Minibinder design review: NTF2-related export protein from Parasitengona

Target sequence: MQNSAEVKIAESCDYGKQFAEIFYEKLDKGRHSLLKLYHREATLVWNGNAVKGNGDIVVFFEKLPGSETHLLSVDAQPVEDLPQIQNQKMMSVLCSGKMKFPSASNNFMNFTESFLLVAETDNDSHVWKIISDVYRTH

Starting binder: MFDVLRDRFGFDISEPDDRLMVAESLANRSGVDLAAARRFLDEGPATPEGRRAYAAFYDTYGRFYDRAR

Backbone model:
């Protein structure tokens, strides 16, 4: 039992780290691709500004200045203690690092970003999508 | 080999935008140019550049399919 739980945590940490690396790669280069990472009904809160729906979230990101991201830490864990979500799996991914918007400023600013990912289980597919995203510049 | 892209990441490389997205990531991570990454997606790891793209593909995506080496 403990080995199975330890394996699930290790797999979530590993996948969450890779998910975060893909996310910031596309944020910095290829923002139109972010559409594939968000659930249709996702919510983004960016420095207190709420945006709902994957289409509007991508429009929001496409209006932001170009970015340069240094991802410094990623912490991920499964969120599967909730019995009411039997046909879904959830994963929390907490990121921190530095982000610069060169056209607006020469300075990197610290950020944190919290993703909540969901995956619907079916036959051979476990595709994770962002359902909740909270970003804060510090 | 590429089923993991659809099954774990939701990327459909039969769609041009998804295919480009994956090819760009492979080129960036492996150091091959975009054309070589596209050839890898078309033909697999037939050349030294294709084998470098395969290594990036496995590290980024492929290792998540069954967690076996």
């Amino acid at each position: 039992m403990q080995n199975s739980a330890e394996v699930k945590i290790a797999e979530s940490c590993d996948y969450g780290k890779q998910f975060a690396e893909i996310f910031y790669e596309k944020l910095d280069k290829g923002r139109h691709s972010l559409l594939k990472l968000y659930h249709r009904e996702a919510t983004l809160v960016w420095n207190g500004n709420a945006v709902k729906g994957n289409g509007d979230i991508v429009v929001f990101f496409e209006k932001l200045p170009g970015s340069e991201t240094h991802l410094l830490s990623v912490d991920a864990q499964p969120v599967e203690d909730l019995p009411q979500i039997q046909n879904q799996k959830m994963m929390s991914v907490l990121c921190s690092g530095k982000m610069k918007f060169p056209s607006a400023s020469n300075n990197f600013m610290n950020f944190t970003e919290s993703f909540l990912l969901v995956a619907e289980t079916d036959n051979d597919s476990h595709v994770w999508k962002i359902i909740s995203d909270v970003y804060r510049t510090h | 080999m590429f089923d993991v892209l659809r099954d774990r990441f939701g990327f459909d490389i039969s769609e041009p935008d998804d295919r480009l997205m994956v090819a760009e990531s492979l080129a960036n991570r492996s150091g091959v140019d975009l054309a070589a990454a596209r050839r890898f997606l078309d033909e697999g790891p037939a050349t030294p550049e294709g084998r470098r793209a395969y290594a990036a593909f496995y590290d980024t995506y492929g290792r998540f399919y069954d967690r076996a080496r």

The starting binder lies against a mostly helical face of the target, where Tyr15, Ile22 and Leu37 offer nonpolar surface among acidic residues such as Glu11, Asp14 and Glu25 and basic ones such as Lys26 and Lys36. It also reaches the target loop containing Asp124, Ser125 and His126. All structures and binding effects here are computed, and none has been tested experimentally. Each variant is compared with its parent, the best design up to that point.

Variant 1. D7P/F11Y/R63L alters the binder's Asp7, whose backbone hydrogen-bonds to target Ser125 and His126, Phe11, which rests on target Leu37, and Arg63, which forms a salt bridge with target Asp14. With these mutations introduced, predicted affinity falls, and the parent stays. No reliable bound arrangement emerges. Proline may disturb helix 1 and leucine cannot form the salt bridge, but the causes cannot be separated.

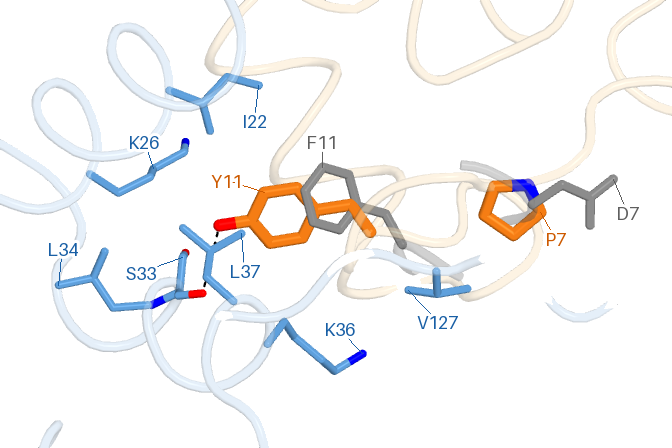
F11Y and D7P with target Lys36, Leu37 and Val127, showing old side chains in gray, new ones in orange and target residues in blue. Each close-up shows one of several predicted models, with close polar atoms joined by dashes; the discussion ignores those that don't recur across predictions.

Variant 2. R67Y/R69K changes the binder's C-terminal tail, where Arg67 lies against target Glu11 and Arg69 has no stable contact. This variant is predicted to gain a great deal of affinity and becomes the parent. Tyr67 packs against target Glu11 and Asp14 and hydrogen-bonds to Asp14. Lys69 touches target His126 and makes backbone-mediated hydrogen bonds with Lys89 and Asn123, while the backbone of binder Ala68 now bonds to target Glu11. The tail appears better anchored, though neither mutation can be credited alone.

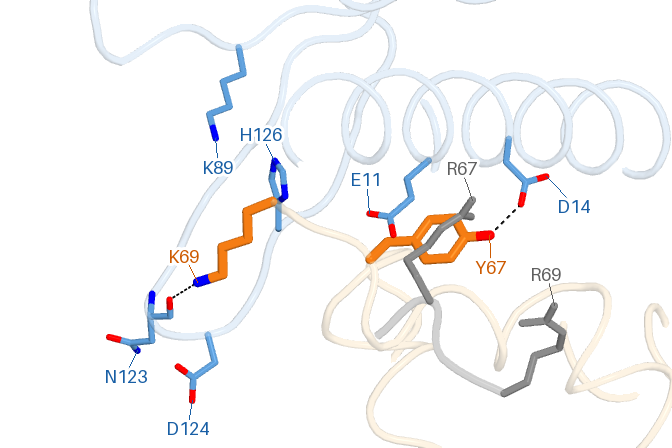
R67Y and R69K with target Glu11, Asp14, Lys89 and His126, the old binder overlaid on the new pose.

Variant 3. Y67E replaces the binder ring that contacts target Glu11 and Asp14. When it is introduced, the modeled complex is much weaker, so Tyr67 stays. Glu67 finds no lasting partner, and the tail loses its contacts from Ala68 to target Glu11 and from Lys69 to target Lys89 and His126. A new hydrogen bond from binder Asn28 to target Lys29 does not compensate. Losing the ring and placing a carboxylate beside an acidic patch probably both hurt.

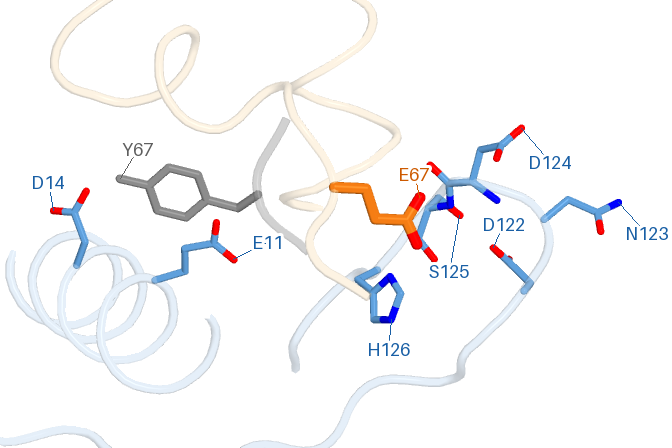
Y67E with target Glu11, Asp14 and the loop from Asp122 to His126.

Variant 4. F64L changes a residue in the binder's helix 4 that packs against target Asp14, Tyr15 and Gln18. With leucine introduced, computed affinity falls sharply, and Phe64 is kept. The binder no longer docks convincingly. Leucine is still hydrophobic, which suggests that this site needs the size or flat face of the ring.

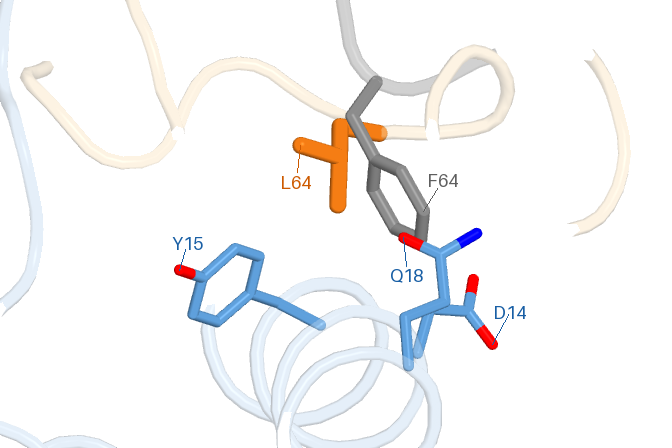
F64L with target Asp14, Tyr15 and Gln18.

Variant 5. D18E lengthens the acidic side chain in the binder's helix 2 that packs and forms a salt bridge with target Lys36. The variant loses predicted affinity and is dropped. Glu18 keeps both interactions, so the contacts do not explain the loss.

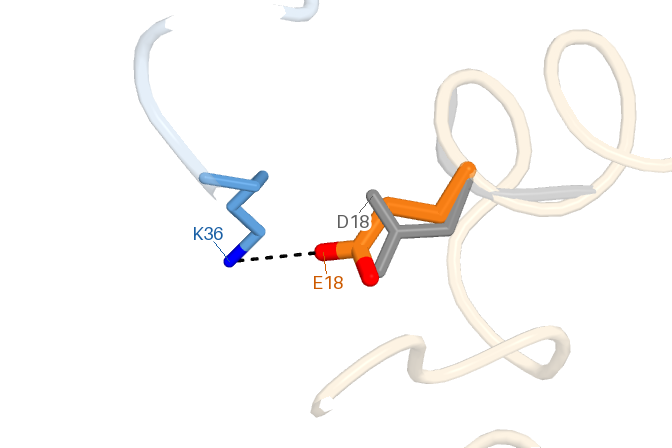
D18E with target Lys36.

Variant 6. Y67Q puts a neutral amide in place of the binder tyrosine on target Glu11 and Asp14. The complex is predicted to be much weaker, and the parent stands. Gln67 touches only Glu11, and the same tail contacts disappear as with glutamate. Charge repulsion alone therefore cannot explain both results; the tyrosine's ring and its bond to Asp14 probably hold the tail in place.

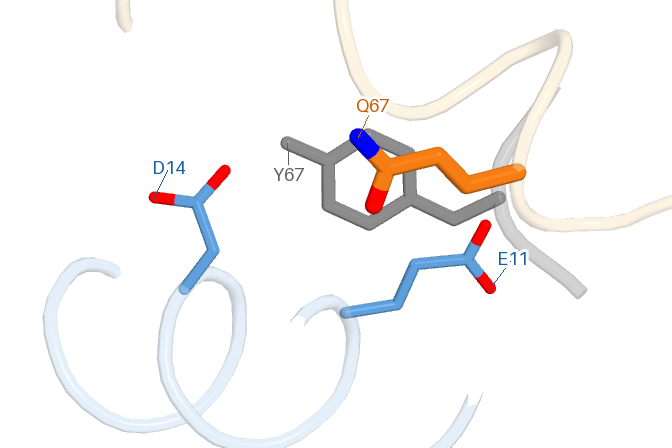
Y67Q with target Glu11 and Asp14.

Variant 7. F9P alters the helix 1 residue of the binder that sits against target Tyr15 and Ile22. With proline introduced, expected affinity drops steeply, so Phe9 remains. The model yields no dependable complex. Proline removes a broad nonpolar surface and a backbone NH, so it may spoil both the packing and the helix.

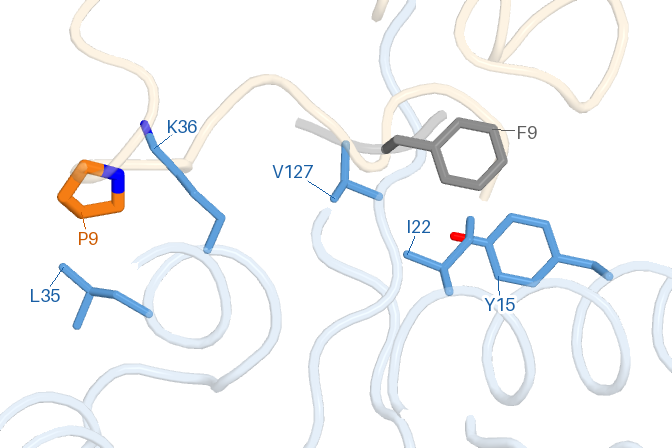
F9P with target Tyr15 and Ile22, the variant overlaid on the parent's pose.

Variant 8. M21I/Y67D/K69R changes the binder's Met21, which contacts target Lys26 and Ser33, along with Tyr67 on the acidic patch and Lys69 by target Lys89, Asn123 and His126. The variant loses much of its predicted affinity and is set aside. Its placement on the target is uncertain. Losing Tyr67 could be enough, judging by the single mutations, so little is learned about the other two.

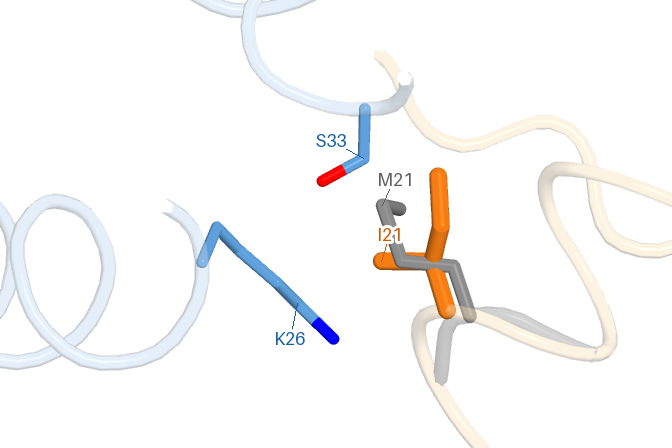
M21I with target Lys26 and Ser33.

Variant 9. R8Q/F11R/A68W replaces the binder's Arg8, which has a backbone-mediated hydrogen bond with target Tyr15, Phe11, which lies on target Lys36 and Leu37, and Ala68, which contacts target Lys8 and Glu11. When these are introduced, the computed complex is far weaker, and none is retained. No clear binding mode is found. Arginine at position 11 would put a positive charge near target Lys36, one plausible cause among several.

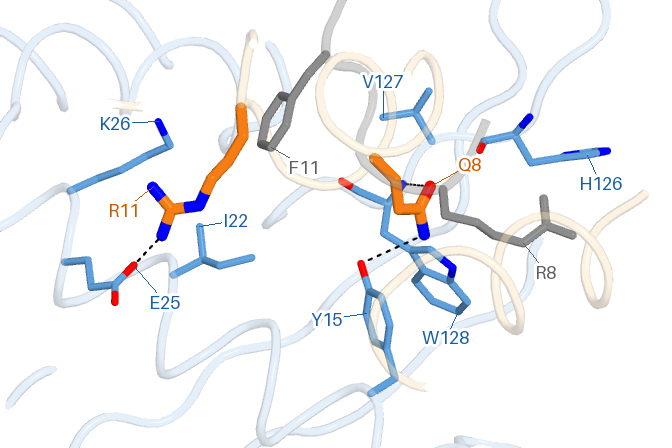
R8Q and F11R with target Tyr15, Ile22, Lys26 and Trp128.

Variant 10. D7G/F9P/D18I changes the binder's Asp7 at target Ser125 and His126, Phe9 on target Tyr15 and Ile22, and Asp18 at target Lys36. With this set introduced, predicted affinity falls a long way, and the parent is unchanged. The binder has no well-defined position. F9P alone has a similar effect, while glycine may further loosen helix 1 and isoleucine cannot pair with the lysine.

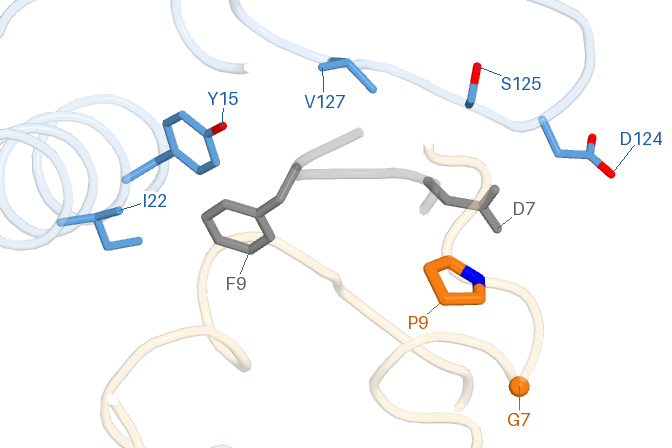
F9P and D7G with target Tyr15, Ile22, Asp124 and Ser125, the variant overlaid on the parent's pose.

Variant 11. D7I replaces the binder aspartate that touches target Ser125 and bonds backbone to backbone with His126. The variant gains predicted affinity and becomes the parent. Ile7 keeps the backbone bond, and neighboring Arg6 forms a salt bridge with target Asp124, although the packing on Ser125 and that of binder Phe11 on target Lys36 lapse. Removing a negative charge near Asp124 may favor the new pairing. The earlier proline and glycine also remove that charge, but both suit helices poorly and come with other mutations.

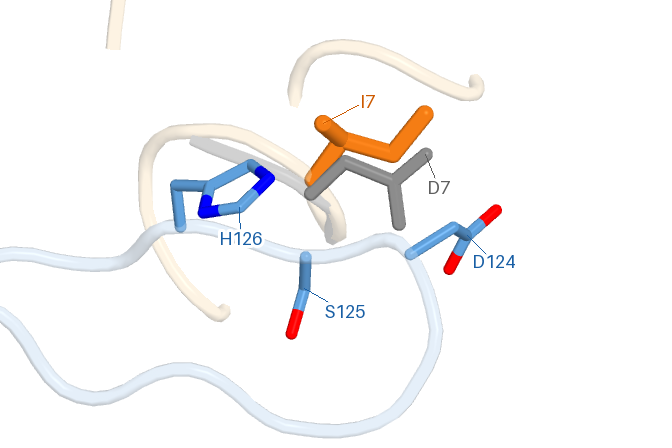
D7I with target Asp124, Ser125 and His126.

Variant 12. I7Q/D18W/D59Q alters the binder's Ile7, bonded to the backbone of target His126, Asp18, paired with target Lys36, and Asp59, which only grazes target Gln18. When these are introduced, the predicted complex is much weaker, so the parent is kept. No trustworthy pose results. Trading a salt bridge for a bulky indole at position 18 may contribute, but no mutation is isolated.

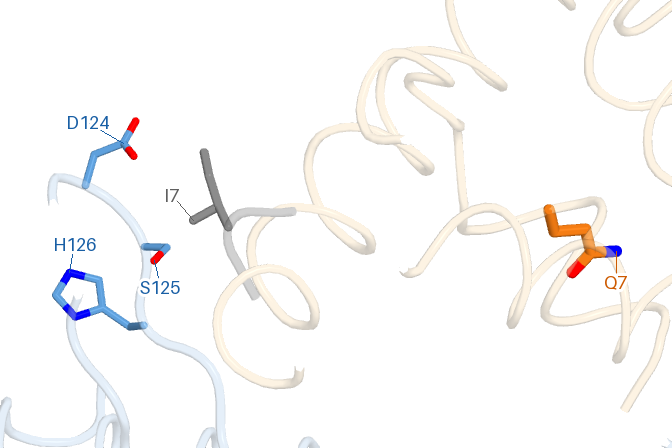
I7Q with target Asp124, Ser125 and His126, the variant overlaid on the parent's pose.

Variant 13. F64N puts a small polar residue where the binder's ring meets target Asp14, Tyr15 and Gln18. With asparagine introduced, modeled affinity falls steeply, and Phe64 stays. The binder again lacks a settled position. Polar and aliphatic replacements both fare badly here, pointing to a need for aromatic bulk.

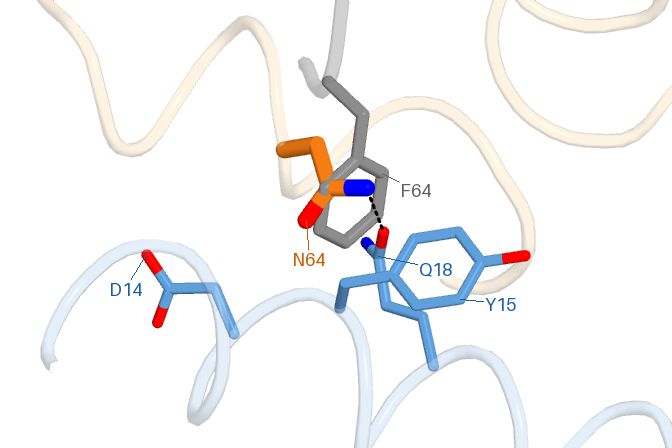
F64N with target Asp14, Tyr15 and Gln18.

Variant 14. R6E/F11L changes the binder's Arg6, paired with target Asp124, and Phe11, which covers target Leu37. The variant is predicted to lose considerable affinity and is not carried forward. The model cannot place it reliably. Charge reversal would turn attraction to Asp124 into repulsion, and leucine offers less surface to Leu37; either could be responsible.

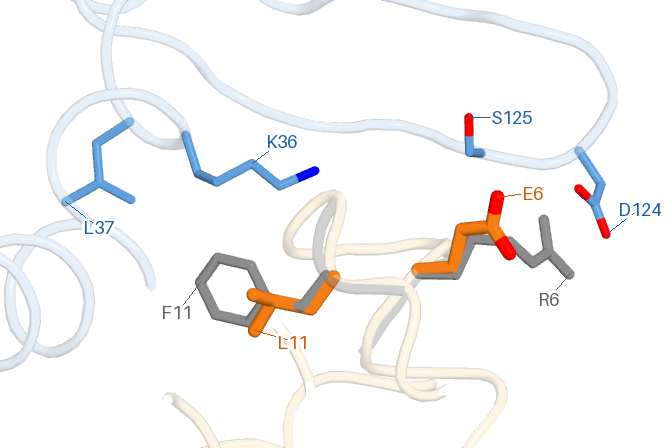
F11L and R6E with target Lys36, Leu37 and Asp124, the variant overlaid on the parent's pose.

Variant 15. F9K/M21L replaces the binder's Phe9, against target Tyr15 and Ile22, and Met21, against target Lys26 and Ser33. When both are introduced, the complex is expected to be far weaker, and the parent remains. No credible docking is obtained. A charged lysine probably suits the nonpolar site poorly, though a cost from M21L cannot be excluded.

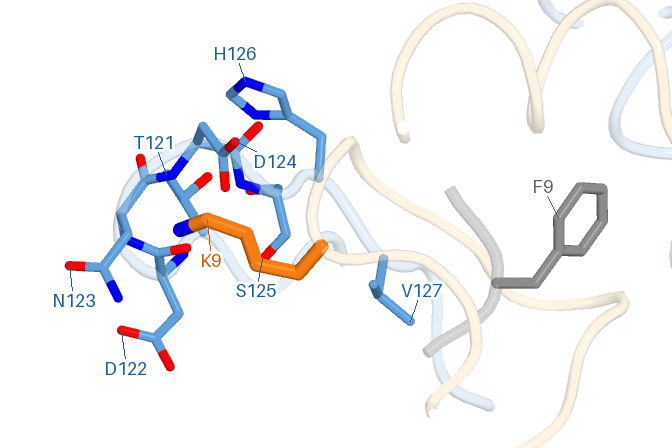
F9K with the target segment from Thr121 to Val127, the variant overlaid on the parent's pose.

Variant 16. G62V/Y67D/K69R changes the binder's Gly62, which has no consistent target contact, Tyr67 on target Glu11 and Asp14, and Lys69 by target Lys89 and His126. With these introduced, predicted affinity drops heavily, and all are discarded. The bound arrangement is unresolved. Exchanging Tyr67 for an acid is again the likeliest cause, leaving the effect of G62V unknown.

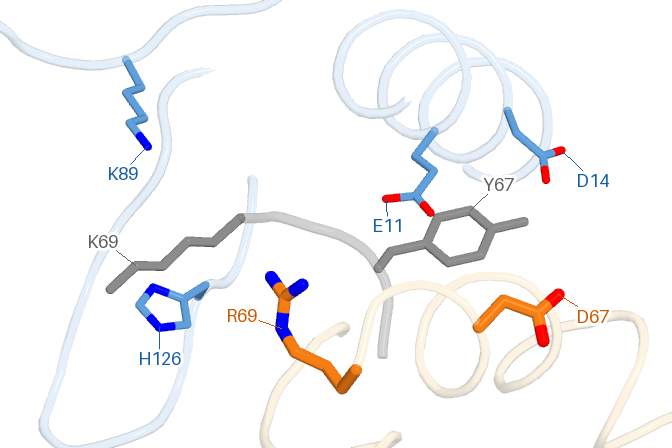
Y67D and K69R with target Glu11, Asp14, Lys89 and His126, the variant overlaid on the parent's pose.

Variant 17. I7F/R29M/A68F alters the binder's Ile7, bonded to the backbone of target His126, Arg29, which forms a salt bridge with target Glu25, and Ala68, which contacts target Lys8 and Glu11. The variant gains predicted affinity and becomes the parent. Phe7 keeps the backbone bond and touches target Ser125, while Met29 lies across target Glu21, Ile22 and Glu25. Phe68 nestles among target Glu11, Tyr15, Met91, His126 and Trp128, with backbone-mediated hydrogen bonds to Glu11 and His126.

Nearby, binder Arg8 gains hydrogen bonds to the backbone of target Asp124 and Trp128, and the backbone of binder Phe9 bonds to target Lys129. The binder's Arg6 salt bridge is lost, as is the packing of Phe9 on target Ile22 and of Met21 on target Lys26. Added nonpolar packing plausibly outweighs these losses, but the gain belongs to the three mutations together.

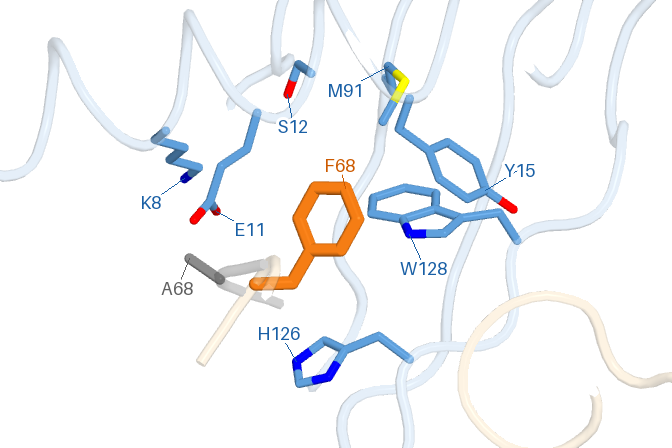
A68F with target Glu11, Tyr15, Met91, His126 and Trp128.

The best design overall is variant 17, which carries D7F/R29M/R67Y/A68F/R69K relative to the start. It is predicted to bind far more tightly than the starting binder, and its interface is modeled with confidence.

Final binder: MFDVLRFRFGFDISEPDDRLMVAESLANMSGVDLAAARRFLDEGPATPEGRRAYAAFYDTYGRFYDYFK

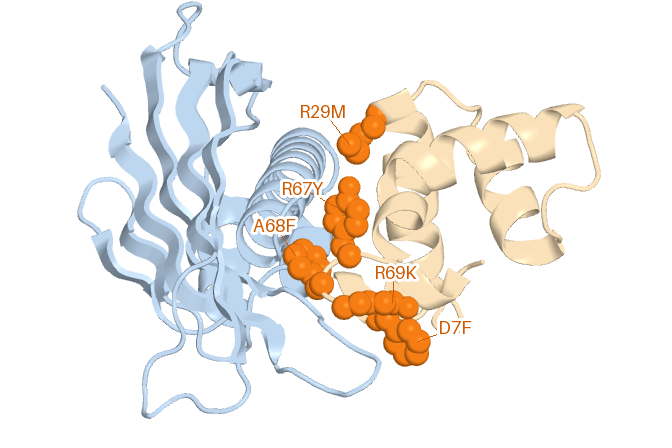
The final complex, with the target in pale blue, the binder in pale orange and side chains that differ from the start as orange spheres.

The predictions favor a binder that sets aromatic rings around target Tyr15 and the adjacent acidic patch. Single mutations give the firmest support to binder Phe64 on target Asp14, Tyr15 and Gln18, and Tyr67 on target Glu11 and Asp14. Binder Phe9 on Tyr15 also appears important, though its only isolated replacement is proline. Combined mutations suggest keeping binder Phe11 on target Leu37, placing Phe68 by target Met91 and Trp128, and using Met29 to cover target Ile22.

At the edges, the models favor a hydrophobic residue at binder position 7 that preserves the backbone bond to target His126, and aspartate over glutamate at position 18 opposite target Lys36. Binder Arg63 keeps its salt bridge to target Asp14, but its contribution is never tested alone. The predictions argue against proline in the contacting part of helix 1, smaller side chains at position 64, and acids or glutamine in place of Tyr67.